Fitting a Minibinder to the CCN6 CTCK Domain

How does a small protein grip a surface that mixes oily side chains with polar strand backbone? It must cover the nonpolar groups while replacing the hydrogen bonds that the backbone would otherwise make with water. Here that surface belongs to the CTCK domain of human cellular communication network factor 6 (CCN6), and the binder has 80 residues.

Target sequence: CQPTFQLSKAEKFVFSGCSSTQSYKPTFCGICLDKRCCIPNKSKMITIQFDCPNEGSFKWKMLWITSCVCQRNCR

Starting binder: GPIVIALDAEPDENDPDGDLYKVYALVFDSNGNIDGIDPKYAQLVLTPPVTKKELEKLKKKFPESFELFEKAKKKFPFLQ

A model of the two together, with the target as the first chain:
């Protein structure tokens, strides 16, 4: 896979007015040169802490993409 | 630009009790504009399932994130 977008620096996640306490550089899978789809292949569960100005903080679990693979089926 | 999270949920078909919902997060660099979402700059990820009560809390806390996902569905058929 060839990434079509890469962050120049780590950025915070934004979630309806809440922001993560740390900055991250997530992997965006991008495209394949042969017109196949590039989709997530490996991931791990991470916990992101968010702070909200009027609601305190919370933790959010999500899959963090660690590698991508080219596949013919893009659905 | 900031990394935005938009949310959607659907009943978990593998849950025999019918109480769990799968939650999808569309993660993308907005560059400040949701209407310009390009699927090349977006990733769809699955989060751990939640109960109906937890889902109602998420919808009350983050109604804008669910509205953003609904806009994305209309633009990108692969999200349906």
């Amino acid at each position: 896979c060839q990434p079509t977008f890469q962050l120049s620096k780590a950025e915070k996640f934004v979630f309806s007015g809440c922001s993560s306490t740390q900055s991250y550089k997530p992997t965006f899978c991008g495209i394949c040169l042969d017109k196949r789809c590039c989709i997530p292949n490996k991931s791990k569960m991470i916990t992101i802490q968010f702070d909200c100005p009027n609601e305190g903080s919370f933790k959010w679990k999500m899959l963090w993409i660690t590698s991508c693979v080219c596949q013919r089926n893009c659905r | 630009g900031p990394i935005v999270i938009a949310l959607d949920a659907e009943p978990d078909e593998n849950d025999p009790d019918g109480d769990l919902y799968k939650v999808y997060a569309l993660v993308f660099d907005s560059n400040g504009n949701i209407d310009g979402i390009d699927p090349k700059y977006a990733q769809l990820v699955l989060t751990p399932p939640v109960t109906k009560k937890e889902l109602e809390k998420l919808k009350k806390k983050f109604p804008e994130s669910f509205e953003l996902f609904e806009k994305a569905k209309k633009k990108f058929p692969f999200l349906q």

Every structure and every shift in binding described here is computed, not measured. Each variant is made from and compared with the parent sequence, meaning the best design so far. Residues belong to the binder unless marked as the target's.

Problem: Is D29P/Y41D/V45H a predicted upgrade over the parent sequence?

Solution: No, it is a sideways move. In the second strand, D29 only grazes target L7 and F28, whereas proline rests against target F5 and F28. Loop residue D41 hydrogen-bonds to target T4, and H45, in the third strand, bonds to the backbone of target L63, where the old side chains made only light contact. However, Q43 loses target F28 and T47 loses target W60, so gains and losses may cancel. The changes are not kept.

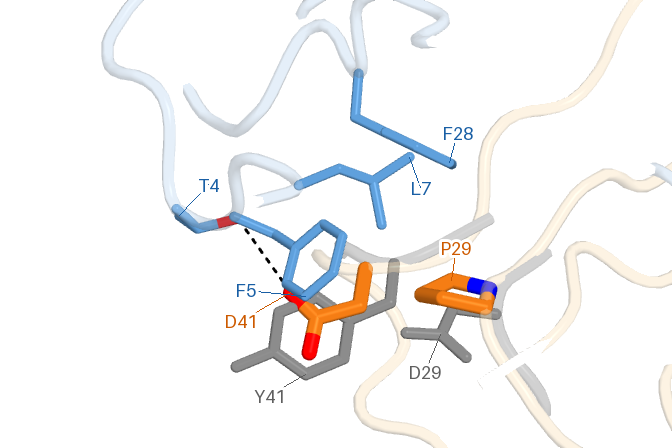
Y41D and D29P beside target T4, F5, L7 and F28, with old side chains gray, new ones orange and target residues blue. Dashes in these pictures mark polar contacts in a single prediction; the text goes by what most predictions agree on, which may be fewer bonds.

Problem: True or false: the G36S variant and the parent sequence are predicted to bind about equally?

Solution: False; the variant should bind better. Neither glycine nor serine at this loop position makes lasting contact with the target. Elsewhere, Y24, K40 and Y41 gain contacts with target R75, F5 and L7 respectively, while K40 leaves target I31 and T47 leaves target W60. Serine allows fewer backbone shapes than glycine, so it may act indirectly by settling the loop. G36S is carried forward.

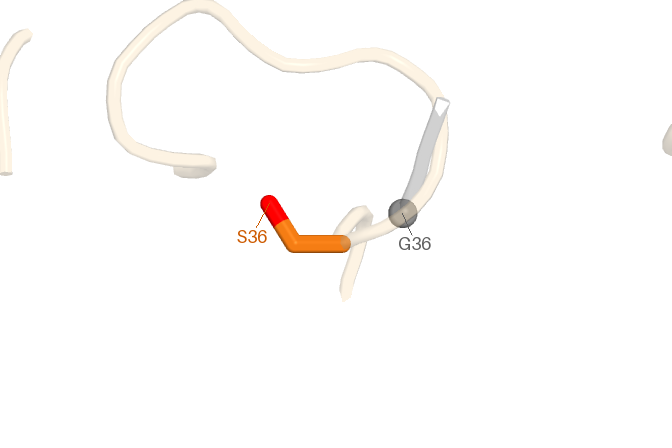
G36S, with the old binder laid onto the new pose and no target residue near enough to draw.

Problem: Does T47S strengthen the binder's modelled hold on the target?

Solution: No, predicted binding gets far weaker. T47, in the loop after the third strand, has no stable target contact in the parent sequence, yet the serine variant cannot be placed reliably on the target. The contacts do not explain why removing one methyl group costs so much here. The parent sequence stays.

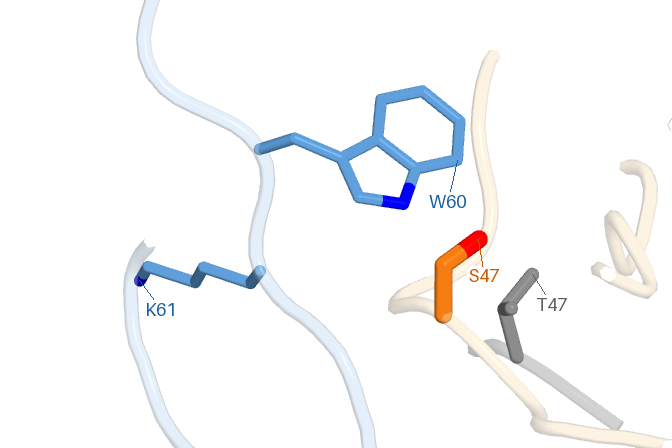
T47S near target W60 and K61.

Problem: Might the P2N variant be expected to bind more poorly?

Solution: Yes, far poorer binding is expected. P2 lies against target V14 just ahead of the first strand, and with asparagine no dependable bound arrangement emerges. Proline's rigid, nonpolar ring may both cover that valine and steady the start of the strand, jobs a flexible amide does poorly. P2 is retained.

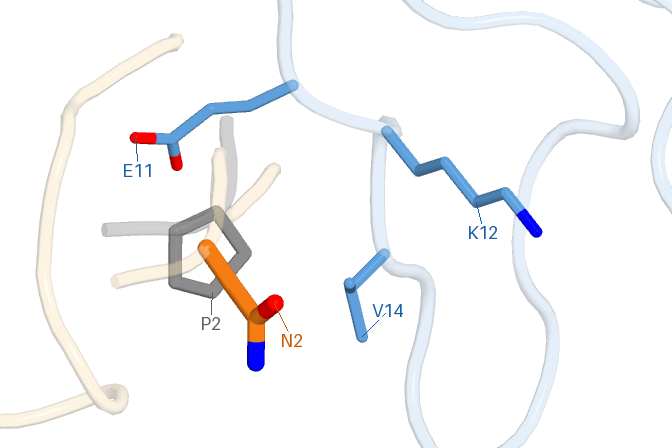
P2N near target E11, K12 and V14.

Problem: Compared with the parent sequence, does E64H/S65E/Q80Y improve predicted binding?

Solution: No, it is on a par. In the second helix, H64 has less contact with target S16 than glutamate had, while E65, like the serine it replaces, touches target F15 and hydrogen-bonds to target S16. At the chain's end, Y80 turns a glancing contact with target R75 into packing and a backbone hydrogen bond. I5, however, loses its backbone bond to target V14, which may offset that gain. These changes are set aside.

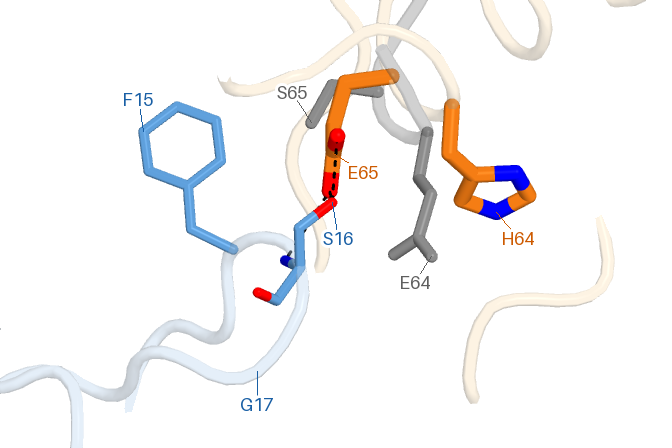
S65E and E64H beside target F15, S16 and G17.

Problem: Suppose your supervisor asks you to check A42I. Is it a better binder than the parent sequence?

Solution: No, it is predicted to be poorer. This loop alanine only brushes target F28, and isoleucine does little more, skimming target F28 and G30. Its neighbors rearrange: K40 and Y41 give up contacts with target F5 and L7 for others with target G30, I31 and Q6. Isoleucine may be large enough to push the loop into a less useful position. The change is dropped.

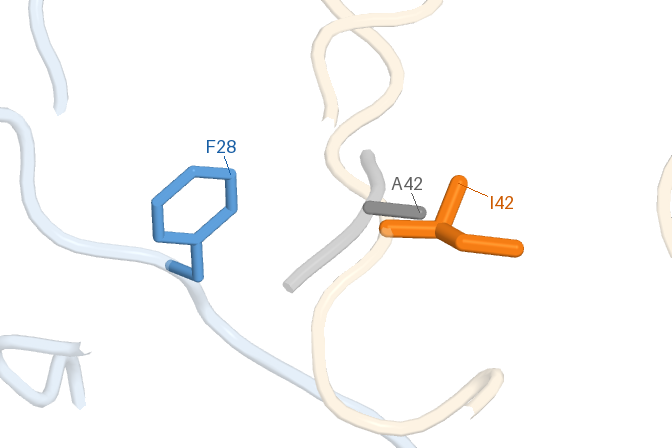
A42I beside target F28.

Problem: Is V27L/D29P/T47S an upgrade for binding?

Solution: Yes, it is a predicted upgrade. In the second strand, the longer L27 settles onto target F13 and M62, which valine scarcely reached, and position 29 shifts its contact from target L7 to F28. Where T47 had no stable partner, S47 touches target W60 and M62 and hydrogen-bonds to target W60 and the backbone of target K61. No single change can take the credit, and since T47S alone was very damaging, its effect evidently depends on the surrounding sequence. All three changes join the parent sequence.

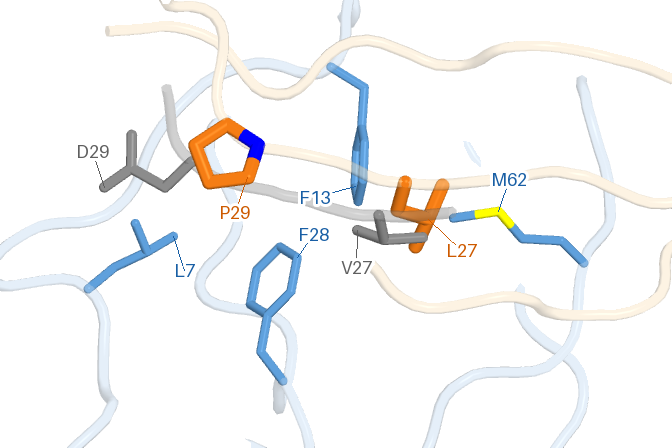
V27L and D29P with target L7, F13, F28 and M62.

Problem: True or false: Q43N/P48Q leaves predicted binding about equal to that of the parent sequence?

Solution: True. In the third strand, the shorter N43 still lies against target F28 and I65, but its hydrogen bond moves from the backbone of target C29 to that of target T27. In the following loop, Q48 gives up proline's contact with target M45 and gains hydrogen bonds to the backbone of target K61. This looks like an even trade, and neither change is kept.

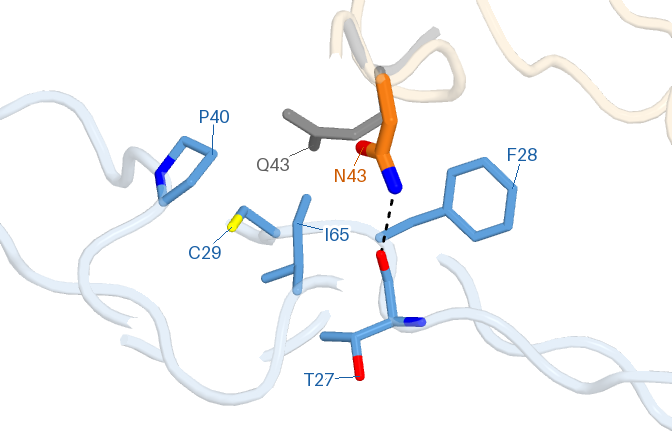
Q43N among target T27, F28, C29, P40 and I65.

Problem: Does V23L/A42V strengthen the binder's grip?

Solution: Yes, predicted binding strengthens slightly. Position 23, in the second strand, touches target W60 as either valine or leucine, and V42 grazes target F28 just as alanine did. Leucine may fit the broad tryptophan ring a little better, but the contacts offer no clear explanation: S47 actually stops packing against target W60, and G1 and S65 each lose a backbone hydrogen bond. Both changes are carried forward.

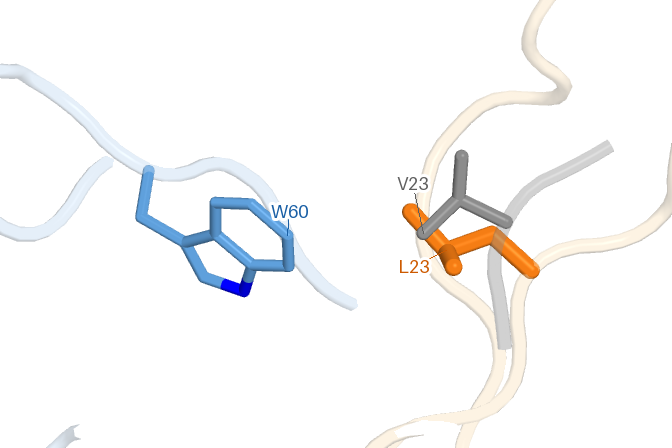
V23L beside target W60.

Problem: Might P29W/K40S/Y41S be expected to weaken binding?

Solution: No, binding should be similar. P29 now touches target F5, L7 and F28, and tryptophan keeps the first two. Position 40 stays at the fringe of the interface, while S41 retains tyrosine's contact with target F5 but loses its packing and hydrogen bond with target T4. The group is tolerated without a clear benefit, so the parent sequence stands.

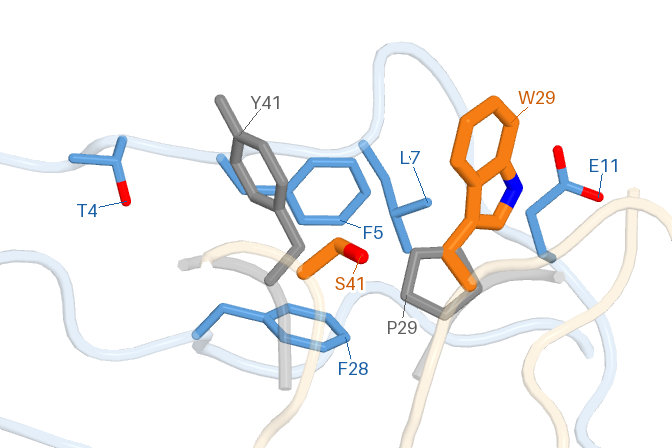
P29W and Y41S with target T4, F5, L7, E11 and F28.

Problem: Set beside the parent sequence, does Q43V show improved binding?

Solution: No, computed binding is on a par. Valine preserves glutamine's contacts with target F28 and I65, but its side chain cannot hydrogen-bond to the backbone of target C29. That bond appears dispensable, although new contacts from K40 and Y41 to target F5, L7 and F28 may compensate. Q43 stays.

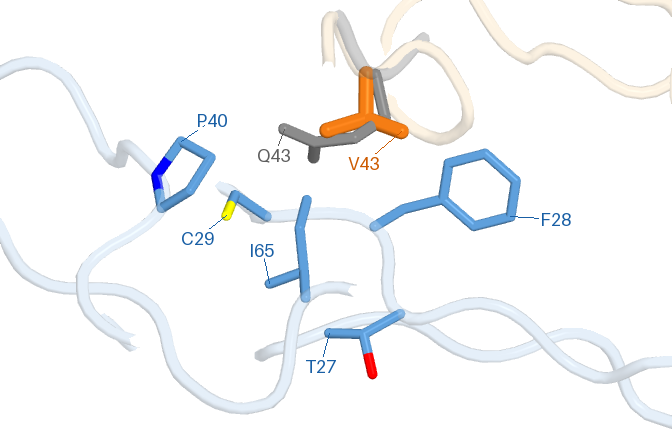
Q43V among target T27, F28, C29, P40 and I65.

Problem: A colleague wants a second opinion: is Q43Y/L46K/P48V a better binder than the parent sequence?

Solution: No, it is modelled as a poorer one. Y43 adds packing against target C29 and P40 but loses glutamine's hydrogen bond. K46 keeps the third strand's backbone pairing with target L63, and V48 keeps proline's contacts with target M45 and K61. Nearby, L27 and S47 both lose target M62, and V45 loses target I65. The changes may together loosen this nonpolar patch, and they are discarded.

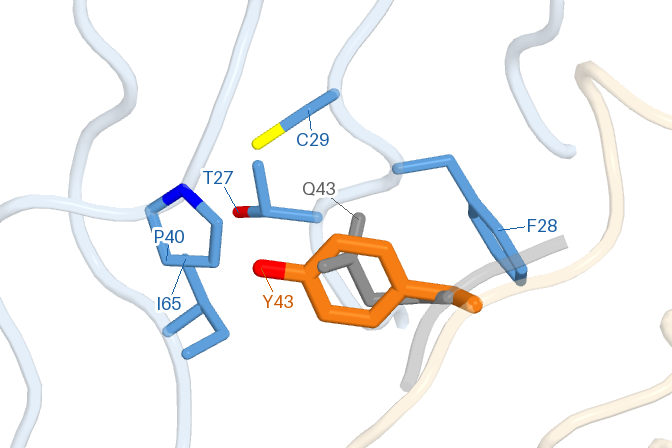
Q43Y among target T27, F28, C29, P40 and I65.

Problem: Is G1Q/S47A/P48Q an upgrade in predicted binding?

Solution: No, it is a sideways move. Q1 makes a backbone hydrogen bond to target E11, which glycine only brushed. A47 loses serine's bond to the backbone of target K61 but touches target W60 as well as M62. Q48 bonds to that same backbone while losing target M45, so it may stand in for the missing hydroxyl. The parent sequence is unchanged.

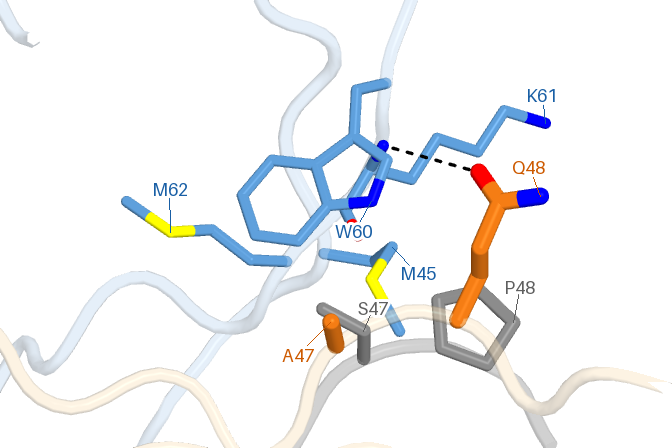
S47A and P48Q with target M45, W60, K61 and M62.

Problem: True or false: I3A/V45L/L46Y should bind about as well as the parent sequence?

Solution: False; it is predicted to bind far worse, and no trustworthy complex is found. In the parent sequence, I3 of the first strand nestles among target L7, E11, F13 and P26 while its backbone pairs with target K12 and V14. Alanine is probably too small to fill that space. Yet V45 covers target M62 and I65, and L46 pairs with target L63, so enlarging those two could also be responsible. None of the changes is kept.

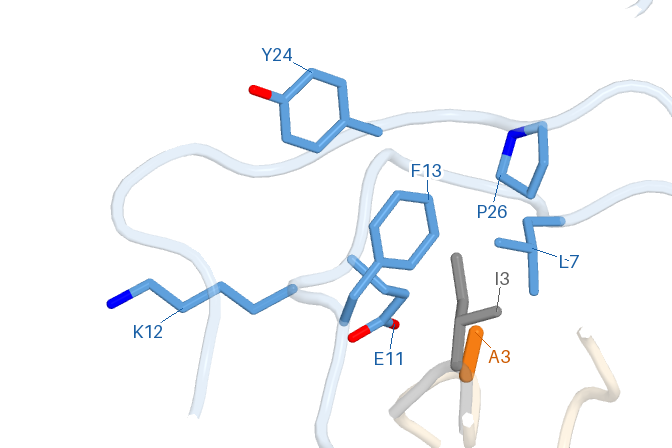
I3A among target L7, E11, K12, F13, Y24 and P26.

Problem: Does I3Y/I5N/Q43M strengthen the hold on the target?

Solution: No, predicted binding is far weaker, with no reliable bound structure to inspect. Tyrosine may crowd the space that I3 fills. Asparagine puts a polar amide where I5 meets target F13, F15 and F50, probably a poor match for three aromatic rings. Methionine cannot reproduce Q43's hydrogen bond, but Q43V tolerated that loss, so suspicion falls mainly on the first strand. The variant is set aside.

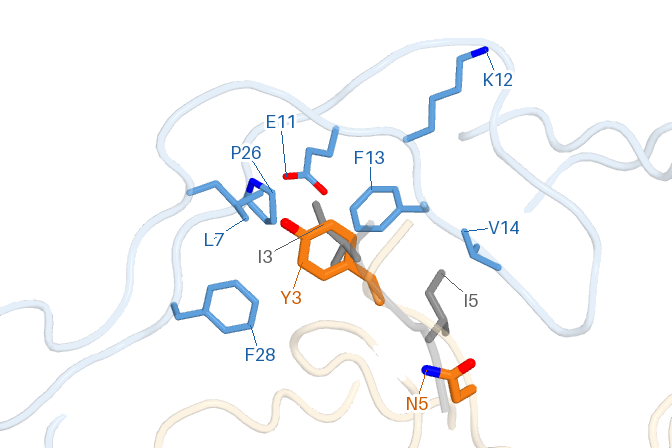
I3Y and I5N with target L7, E11, K12, F13, V14, P26 and F28.

Problem: Might P29W on its own be expected to bind more poorly?

Solution: Yes, far poorer binding is expected. Proline touches target F5, L7 and F28, whereas tryptophan keeps only target L7. Y41 also loses target F5, V45 loses target M62, and I5 loses target F50. The same tryptophan was tolerated alongside K40S/Y41S, which suggests that its large ring needs smaller neighbors to make room. P29 is retained.

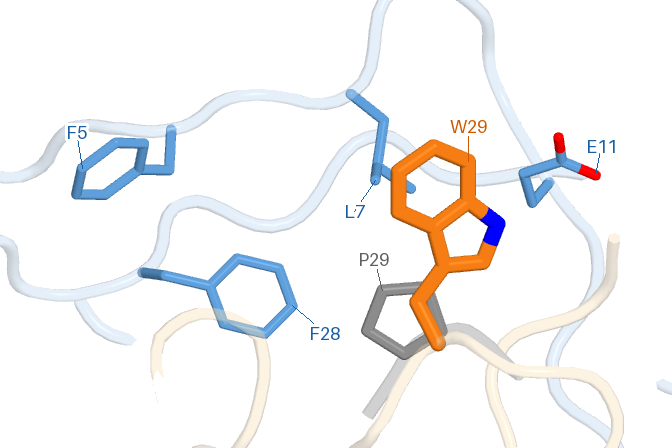
P29W beside target F5, L7, E11 and F28.

The best design overall carries V23L/V27L/D29P/G36S/A42V/T47S. It is predicted to bind far better than the starting binder, with moderate confidence in the modelled interface.

Final binder: GPIVIALDAEPDENDPDGDLYKLYALLFPSNGNIDSIDPKYVQLVLSPPVTKKELEKLKKKFPESFELFEKAKKKFPFLQ

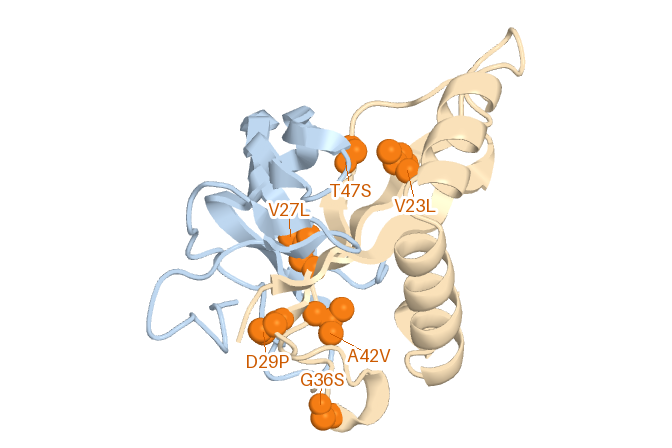
The whole final complex, with the target pale blue, the binder pale orange and side chains that differ from the start as orange spheres.

The predictions favor a binder that pairs its backbone with the target's and covers the adjoining nonpolar surface with medium-sized side chains. I3 and I5 pair with the target's K12 to V14 stretch, and L46 pairs with target L63. Proline suits position 2, against target V14, and isoleucines suit positions 3 and 5, around target F13. Leucines at 7, 23 and 58 gather on target W60, L27 spans target F13 and M62, V45 covers target M62 and I65, and the aromatic F62 meets target F15 and F58.

Compact residues complete the favored combination: proline at 29, valine at 42, serine at 47, and serine at 36, which helps without steady target contact. Positions 43 and 48 tolerate some exchange between packing and hydrogen bonding, but extra hydrogen bonds alone promise no gain. The predictions argue against asparagine at 2, isoleucine at 42, tryptophan at 29 beside large neighbors, and T47S without its accompanying changes. They also caution, from combined changes only, against resizing I3, making I5 polar or introducing bulky aromatics into the third strand.